The target is ribosome-binding factor A, a bacterial protein that helps the small ribosomal subunit mature. The site spans a stretch of β-sheet and its neighbouring helices and loops, offering hydrophobic side chains, exposed backbone and an acidic patch.

Target sequence: MQTTRQNRISRLIQTDLGDIFVKEMKAALGASLVTVTKVRVTPDLSIARIYVSIFPIGDTTKERVMQAIDDHSGDIRRRLGLREGKQLRIIPHLEFYLDDSLDYIENIERLLKS

The binder is a nanobody of 120 residues, starting as: QVQLQESGGGLVQPGGSLRLSCAASGSSISNFLLGWYRQDPGKGRELVALINQYGMTVYAGSVKGRFTISRDNAKNTVYLEMSSLKPEDTAVYYCNAFRVGSRSPKGLFWGQGTQVTVSS

Computed backbone of the complex, before any changes:
């Protein structure tokens, strides 16, 4: 269970990560569709666990796109700090995880590759 | 709990354009993955386009460059702008909405469909 403050910070991070992915990660993400499905922050607010669903497009894989996100995690955190520094004294460290919650629509991925 | 209603279909000549709309009610679409699908008689539904809550889009190869999906969260509506239409685009077009983060089929909602016919 997250507190009200944890929930507020989670929503802020989820919104700002979307903006970062759309505007500043284009080369790393390519044409792939990346969706942040959930953010959970630790009670001490030191870590944000970021769950992403990835539809890979082009000559890539979910794993390659996730690796690109992980490789850029420090830069993503820095950009988060630029957006959130007025509201948060401490920007959490980011941990990224693949989320398979969209498996029920997995047929879509097959159609997009054809 | 979410109802979707498509509109804007009709008969159009090859090379023509149409704009489909899908109005949502019952809940805000701001936290939904939205899509357009189409279906020929006797076949399964195929994906046309998706747009996530951030505005990232993907398209089926057969429509890329000709169709544009967009969303207007303030109007609770998703759009499909279709141009350079071909007879092969003739189908019933359905919108859908999937609640981001859901692990249940109950987070997936479909509209009733709108007919698009491209005929010379």
């Amino acid at each position: 269970m997250q507190t009200t403050r944890q929930n507020r910070i989670s929503r802020l991070i989820q919104t700002d990560l979307g903006d970062i992915f759309v505007k500043e990660m284009k080369a790393a993400l390519g044409a792939s569709l990346v969706t942040v499905t959930k953010v959970r922050v630790t009670p001490d607010l030191s870590i944000a666990r970021i769950y992403v669903s990835i539809f890979p497009i082009g000559d890539t894989t979910k794993e390659r796109v996730m690796q690109a996100i992980d490789d850029h995690s420090g830069d993503i955190r820095r950009r988060l700090g630029l957006r959130e520094g007025k509201q948060l004294r401490i920007i959490p460290h980011l941990e990224f995880y693949l989320d398979d919650s969209l498996d029920y629509i997995e047929n879509i991925e097959r159609l997009l590759k054809s | 709990q979410v109802q979707l209603q498509e509109s804007g279909g009709g008969l159009v000549q090859p090379g023509g354009s149409l704009r489909l709309s899908c109005a949502a009610s019952g809940s805000s679409i701001s936290n939904f993955l939205l899509g357009w699908y189409r279906q020929d008689p006797g076949k399964g539904r195929e994906l046309v386009a998706l747009i996530n809550q951030y505005g990232m889009t993907v398209y089926a190869g057969s429509v890329k460059g000709r169709f544009t999906i967009s969303r207007d969260n303030a109007k609770n509506t998703v759009y499909l702008e279709m141009s350079s239409l071909k007879p092969e685009d003739t189908a019933v077009y359905y919108c859908n909405a999937f609640r981001v983060g859901s692990r249940s089929p109950k987070g997936l909602f479909w509209g009733q469909g709108t007919q698009v016919t491209v005929s010379s």

All structures and binding changes here are computed predictions, not laboratory observations. Numbering is sequential along each chain and follows no antibody scheme. Each design makes its swaps in the template, the best binder so far.

At the start, the binder's CDR2 loop sets N52, Q53, Y54 and M56 against the target strand from L33 to V36 and an adjacent helix. In CDR3, R103 forms salt bridges with target D99 and D100, while binder Y37, L47 and L50 gather around target I108.

## Design 1: positions 33 and 54

For binding to the target, is the L33→R + Y54→W variant an upgrade or a downgrade?

Result: A predicted downgrade, so the template stays. Binder L33, in CDR1, grazes target L102 and I105. Y54 hydrogen-bonds to the backbone of target Q14 and rests against G18, T35 and V36. The variant cannot be placed reliably; a charge near hydrophobic residues or the larger ring could be responsible.

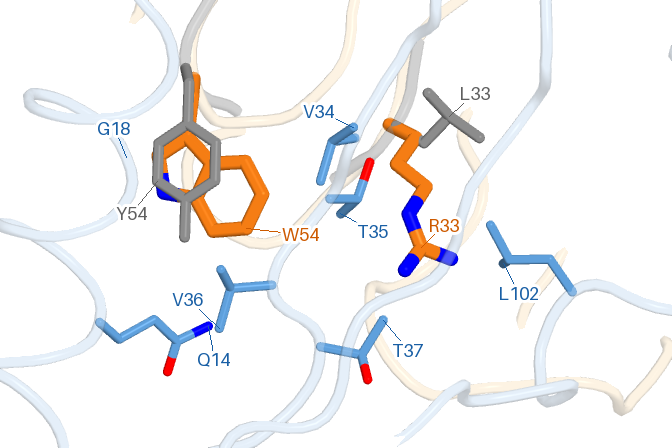
Y54→W + L33→R laid onto the template's pose near target Q14, G18, T35 and L102, with old side chains gray, new ones orange and target residues blue. Throughout, dashed lines are the polar contacts of just the one model drawn; the text follows the consensus of the predictions, so the two can differ.

## Design 2: positions 50 and 101

Is L50→Y + G101→A likely to make the binder stickier toward the target?

Result: No, likely far less sticky. Binder L50 leans on target I108, and G101 in CDR3 brushes target T37 and S101. Both swaps add bulk, so crowding is plausible, though no dependable pose emerges to show it.

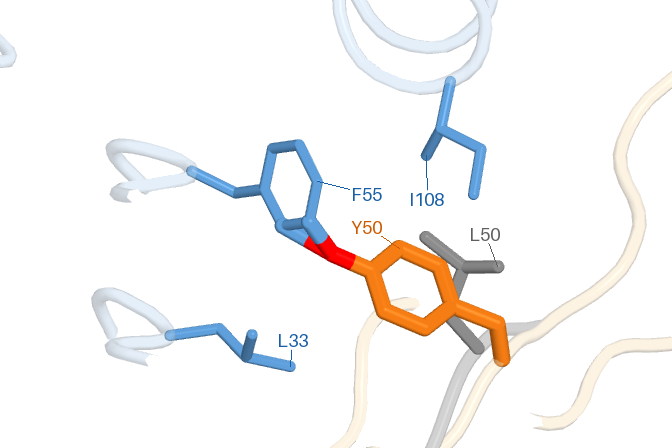
L50→Y beside target L33, F55 and I108.

## Design 3: positions 54 and 103

How does Y54→I + R103→V alter the way the binder recognises the target?

Result: Predicted recognition worsens sharply. Isoleucine lacks the hydroxyl with which Y54 can bond to target backbone, and valine cannot reproduce R103's salt bridges to target D99 and D100. With the new pose uncertain, either loss may matter.

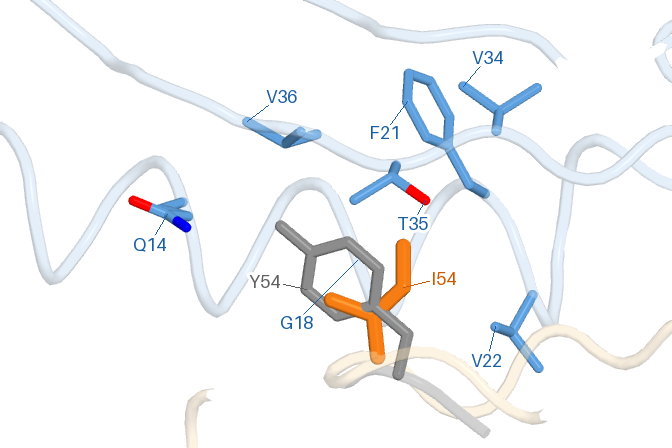
Y54→I near target Q14, G18, V22 and V36.

## Design 4: positions 50 and 54

Might the L50→Y + Y54→K variant be expected to bind the target more poorly?

Result: Yes, much poorer binding is expected. A bulky ring replaces the leucine against target I108, while a flexible, charged chain replaces the ring on target G18, T35 and V36. Both could disturb CDR2 packing, but the variant's placement is unresolved.

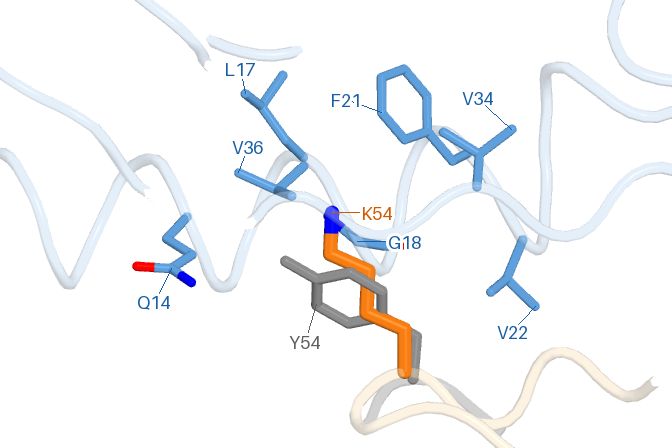
Y54→K laid onto the template's pose, near target Q14, L17, G18 and F21.

## Design 5: positions 52 and 59

Does N52→Y + Y59→F make this binder stickier to the target?

Result: No, far less sticky in the prediction. Binder N52 lies against target L33 and hydrogen-bonds to T35 and the V34 backbone, whereas binder Y59 only skims target L112. Losing the compact asparagine seems the likelier cause, although there is no trustworthy pose to check.

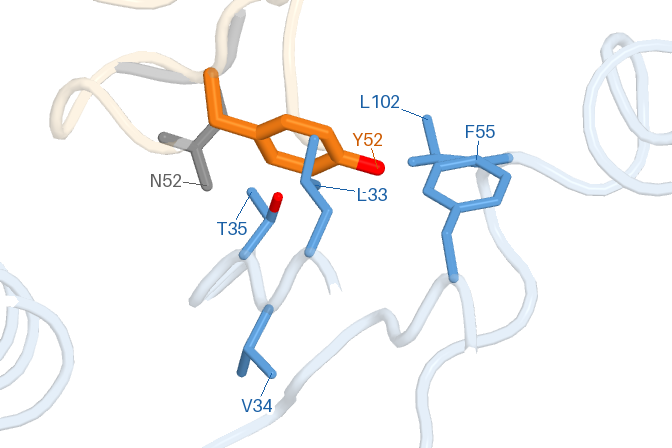
N52→Y overlaid on the template's pose, beside target L33, V34 and T35.

## Design 6: positions 53 and 54

What's the binding verdict on Q53→S + Y54→V?

Result: Unfavorable: much weaker predicted binding. In the template, Q53 bonds to the backbone of target V36, and Y54 to that of target Q14. Serine may be too short to reach, and valine's side chain cannot hydrogen-bond. No clear binding arrangement emerges.

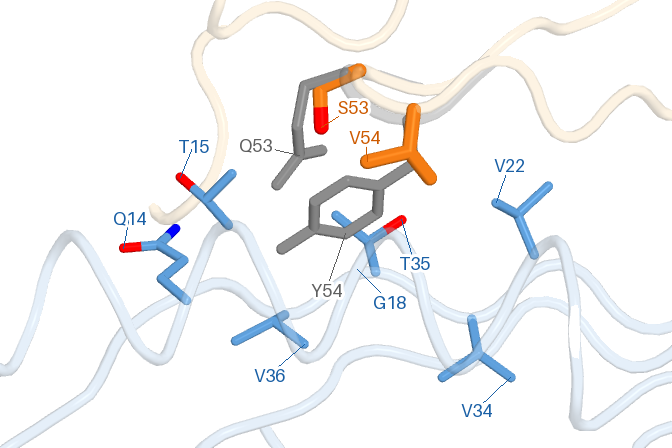
Y54→V + Q53→S near target Q14, G18, T35 and V36.

## Design 7: positions 52 and 98

For binding, is N52→H + F98→R an upgrade or a downgrade?

Result: A large predicted downgrade. Histidine can hydrogen-bond, but its ring may not fit where N52 meets target V34 and T35. Arginine brings a charge to where binder F98 meets hydrophobic target L102. Without a reliable pose, both explanations remain guesses.

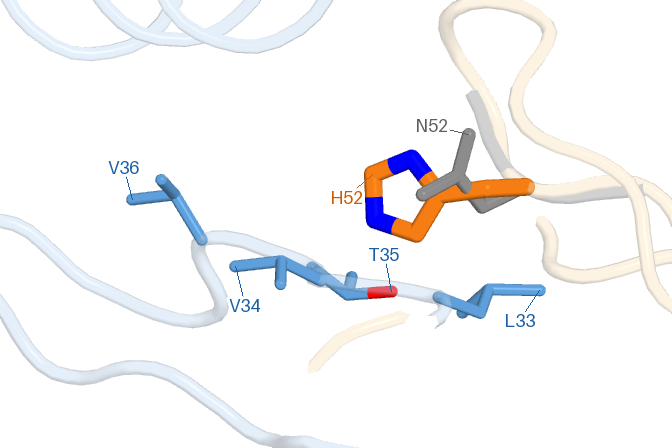
N52→H laid onto the template's pose along target L33 to V36.

## Design 8: positions 50 and 101

Is L50→Y + G101→Q likely to make the binder stickier?

Result: No, likely much less sticky. Tyrosine again replaces the leucine on target I108, now with a long glutamine near target T37 and S101, and the pose is unsettled. Tyrosine at 50 has fared badly with three different partners, which casts suspicion on it without isolating it.

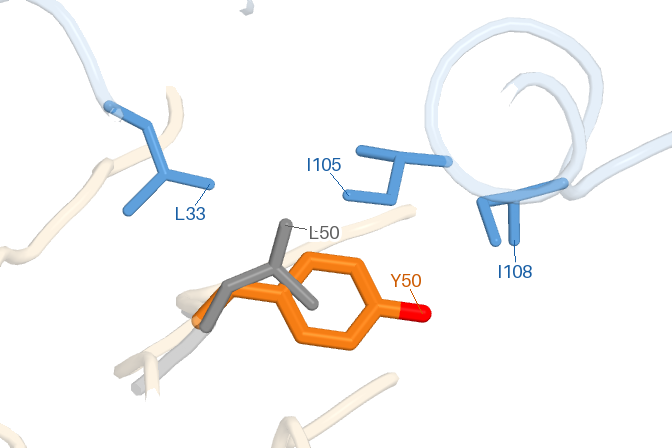
L50→Y with target L33, I105 and I108.

## Design 9: positions 56 and 101

How does M56→L + G101→S alter recognition of the target?

Result: Modelled recognition worsens greatly, and the starting sequence remains the template. Binder M56 nestles among target F21, V22, L33 and V34. Branched leucine may fit there less well than flexible methionine, or serine may restrict a CDR3 bend that glycine allows. The new contacts are uncertain.

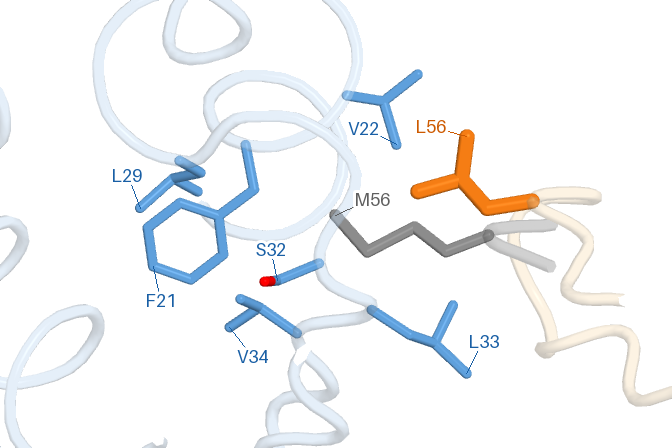
M56→L among target F21, V22, L33 and V34.

## Design 10: positions 58 and 98

Might the V58→A + F98→H variant be expected to bind more poorly?

Result: No; it is predicted to bind better, and becomes the template. In CDR2, A58 keeps valine's contacts with target L33 and I57 but gives up L112. In CDR3, H98 meets target I105, where phenylalanine met L102. Binder Y54 also gains contact with target V22, suggesting that smaller side chains let the binder settle differently. Neither swap can claim the gain alone.

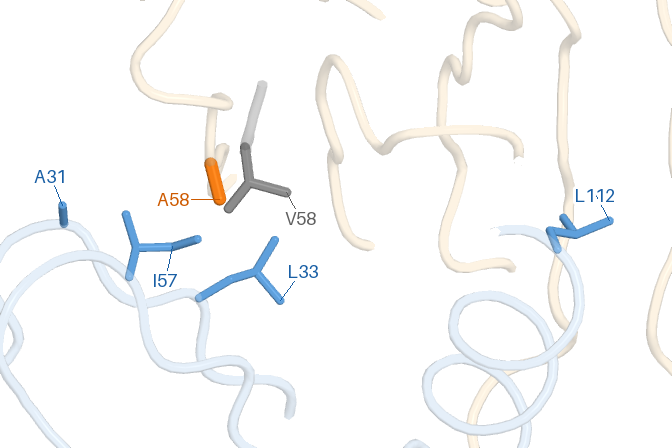
V58→A near target A31, L33, I57 and L112.

## Design 11: positions 33 and 51

Does L33→I + I51→T make this binder stickier to the target?

Result: No, it is predicted to be about equally sticky, and neither swap is kept. Binder I33 sits more firmly on target L102 than leucine does, while position 51 only grazes target L33 either way. Binder Y54 loses its hydrogen bond to the target V36 backbone, and A58 gains contact with target F55. These changes may cancel.

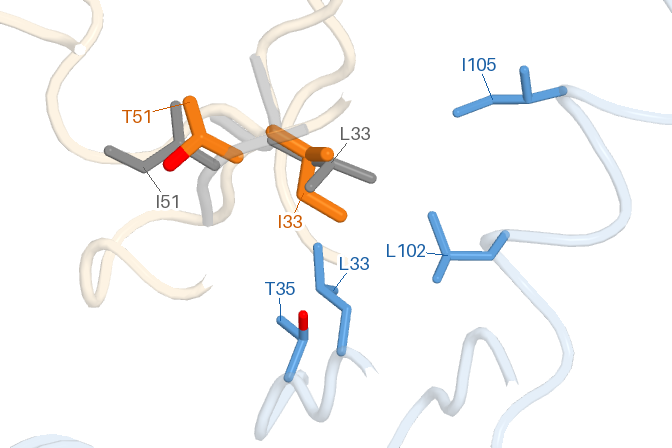
L33→I + I51→T with target L33, T35, L102 and I105.

## Design 12: positions 33 and 54

What's the binding verdict on L33→I + Y54→L?

Result: Favorable: stronger predicted binding, and both swaps enter the template. Binder I33 now presses on target T35, replacing leucine's glancing contacts. L54 lies against target T15 and G18, giving up tyrosine's contact with V22 and its backbone bonds along V34 to V36. Binder A58 also leaves target I57. Better packing may outweigh these losses, but the contacts do not fully explain the gain.

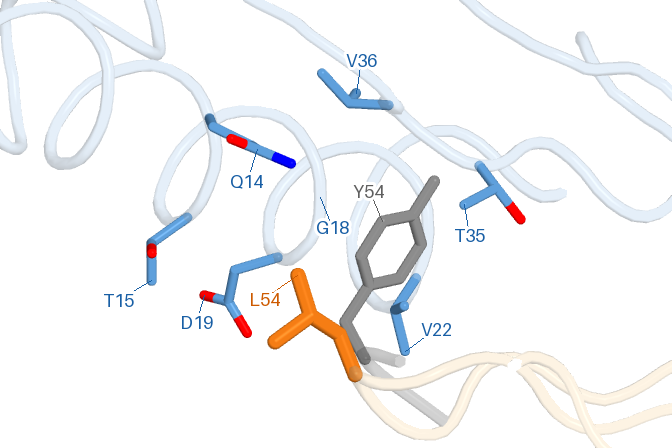
Y54→L near target T15, G18, V22 and V36.

## Design 13: positions 58 and 106

Is A58→V + K106→E an upgrade or a downgrade for binding?

Result: A steep predicted downgrade. Binder A58 rests on target L33, K106 in CDR3 has no lasting contact, and the variant finds no convincing pose. Valine may now crowd the interface, or the charge reversal may be unwelcome near an acidic part of the target.

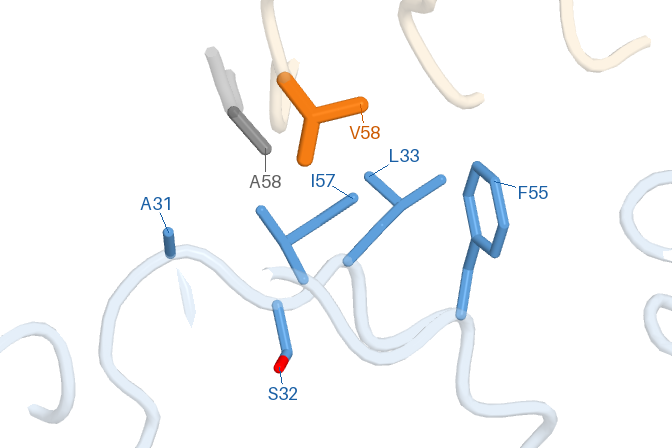
A58→V beside target L33, F55 and I57.

## Design 14: positions 50 and 102

Is L50→F + S102→T likely to make the binder stickier toward the target?

Result: No, likely far less sticky. In this template, L50 sits against target L33 and F55, while S102 brushes target S101 and I105. The variant's placement is doubtful. Since phenylalanine lacks tyrosine's hydroxyl, ring bulk at 50 is a plausible shared problem.

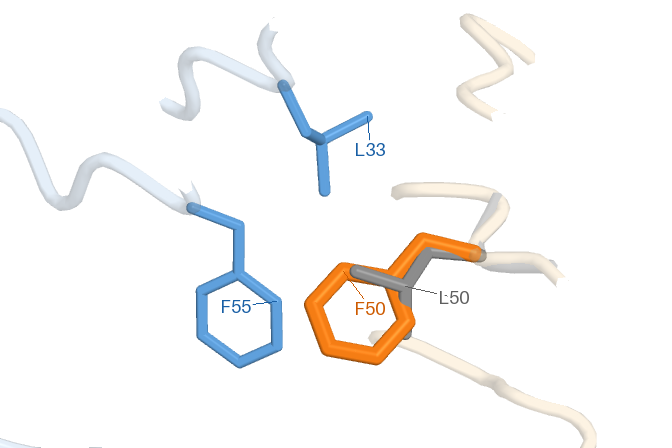
L50→F laid onto the template's pose against target L33 and F55.

## Design 15: positions 102 and 103

How does S102→A + R103→T alter the way the binder recognises the target?

Result: Computed recognition worsens greatly. Binder R103 forms a salt bridge with target D100 and lies along S101 and Y104; the short, neutral threonine hardly reaches S101. Binder A102 gains a backbone hydrogen bond to target S101, and A58 regains target I57, but these apparently cannot replace the arginine's charge and reach.

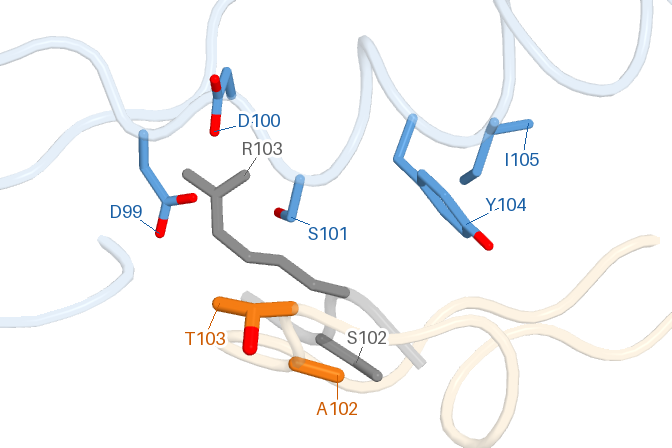
R103→T + S102→A near target D99, D100, S101 and Y104.

## Design 16: positions 53 and 54

Might Q53→N + L54→Y be expected to give poorer binding?

Result: No; better binding is expected, and this becomes the template. The restored Y54 keeps leucine's contact with target G18, trades T15 for V22 and T35, and hydrogen-bonds to the V34 and V36 backbone. Binder A58 regains target I57, while position 53 touches only lightly before and after. Tyrosine's bridging of helix and strand plausibly helps, though N53 may contribute.

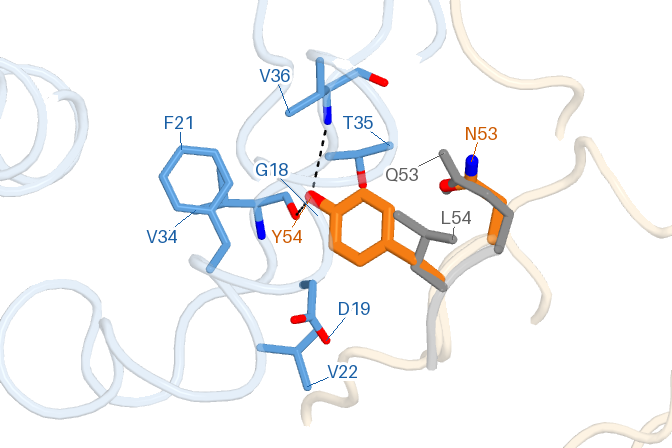
L54→Y + Q53→N with target G18, V22, V34, T35 and V36.

## Design 17: positions 50 and 101

Does L50→N + G101→V make this binder stickier?

Result: No, it is modelled as far less sticky. Polar N50 still meets target L33 but loses F55, probably covering this hydrophobic patch less well. Binder V101 grazes only target T37, where glycine also approached D99 and S101, so its branching may distort the loop.

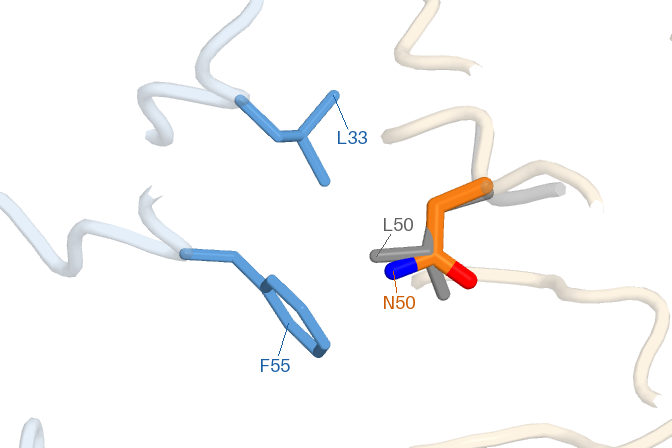
L50→N beside target L33 and F55.

## Design 18: positions 32 and 56

What's the binding verdict on F32→Y + M56→Q?

Result: Unfavorable: much weaker computed binding. Neither ring at binder position 32 makes steady contact. Q56 keeps target V22 and L33 but loses packing on F21 and V34. It bonds to the target V34 backbone, while binder Y54 loses that bond and gains one to target Q14. The new polar contacts seem a poor exchange for methionine's hydrophobic fit.

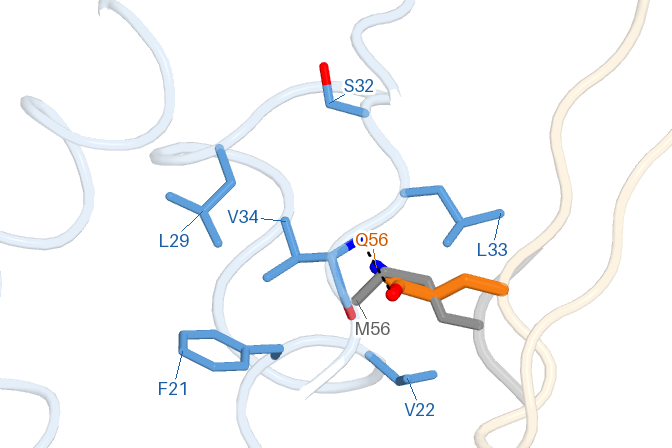
M56→Q among target F21, V22, L33 and V34.

## Design 19: positions 98 and 101

For binding to the target, is H98→N + G101→S an upgrade or a downgrade?

Result: A predicted downgrade, so the template stays. Binder H98 lies against target L102 and I105, whereas asparagine meets Y104 instead. Binder S101 keeps only a faint touch on target T37. Losing either the ring's packing or glycine's flexibility could account for this.

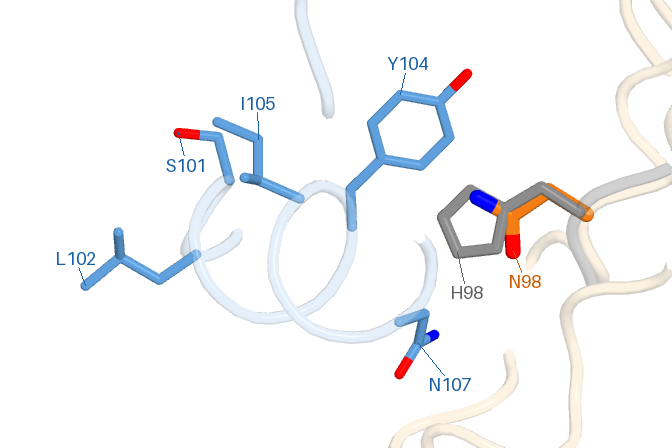
H98→N near target L102, Y104 and I105.

## What the target wants

The best overall is design 16, predicted to bind far better than the start, with a confidently modelled interface. It carries L33→I + Q53→N + V58→A + F98→H.

Final sequence: QVQLQESGGGLVQPGGSLRLSCAASGSSISNFILGWYRQDPGKGRELVALINNYGMTAYAGSVKGRFTISRDNAKNTVYLEMSSLKPEDTAVYYCNAHRVGSRSPKGLFWGQGTQVTVSS

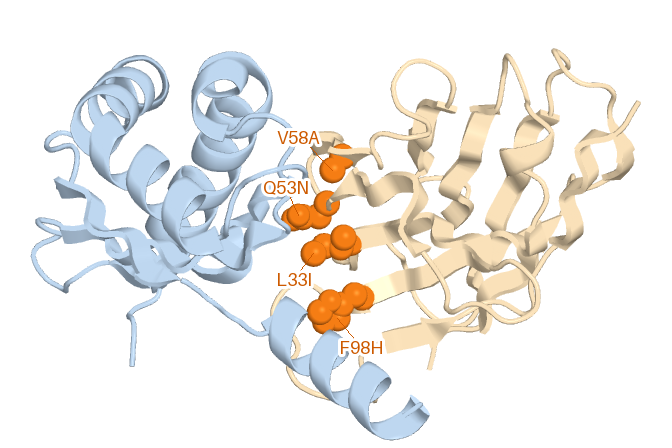
The whole final complex, with the target pale blue, the binder pale orange and side chains that differ from the start as orange spheres.

Because swaps come in pairs, preferences at single positions are inferences. In CDR2, the predictions favor a compact, polar N52 bonding to target V34 and T35, a flexible, hydrophobic M56 against target F21 and V22, an aliphatic L50 over target L33 and F55, and a small A58 beside target I57. Tyrosine at 54 combines helix packing with bonds to the strand backbone, although leucine also serves alongside binder I33, which rests on target T35.

In CDR3, they favor H98 against target L102 and I105, glycine at 101, and a long, positive R103 reaching target D100. Binder V100, L108 and framework L47 add packing but are untested. The predictions argue against aromatic or polar replacements at 50, rings at 52, leucine or glutamine at 56, any added side chain at 101, and short, neutral residues at 103.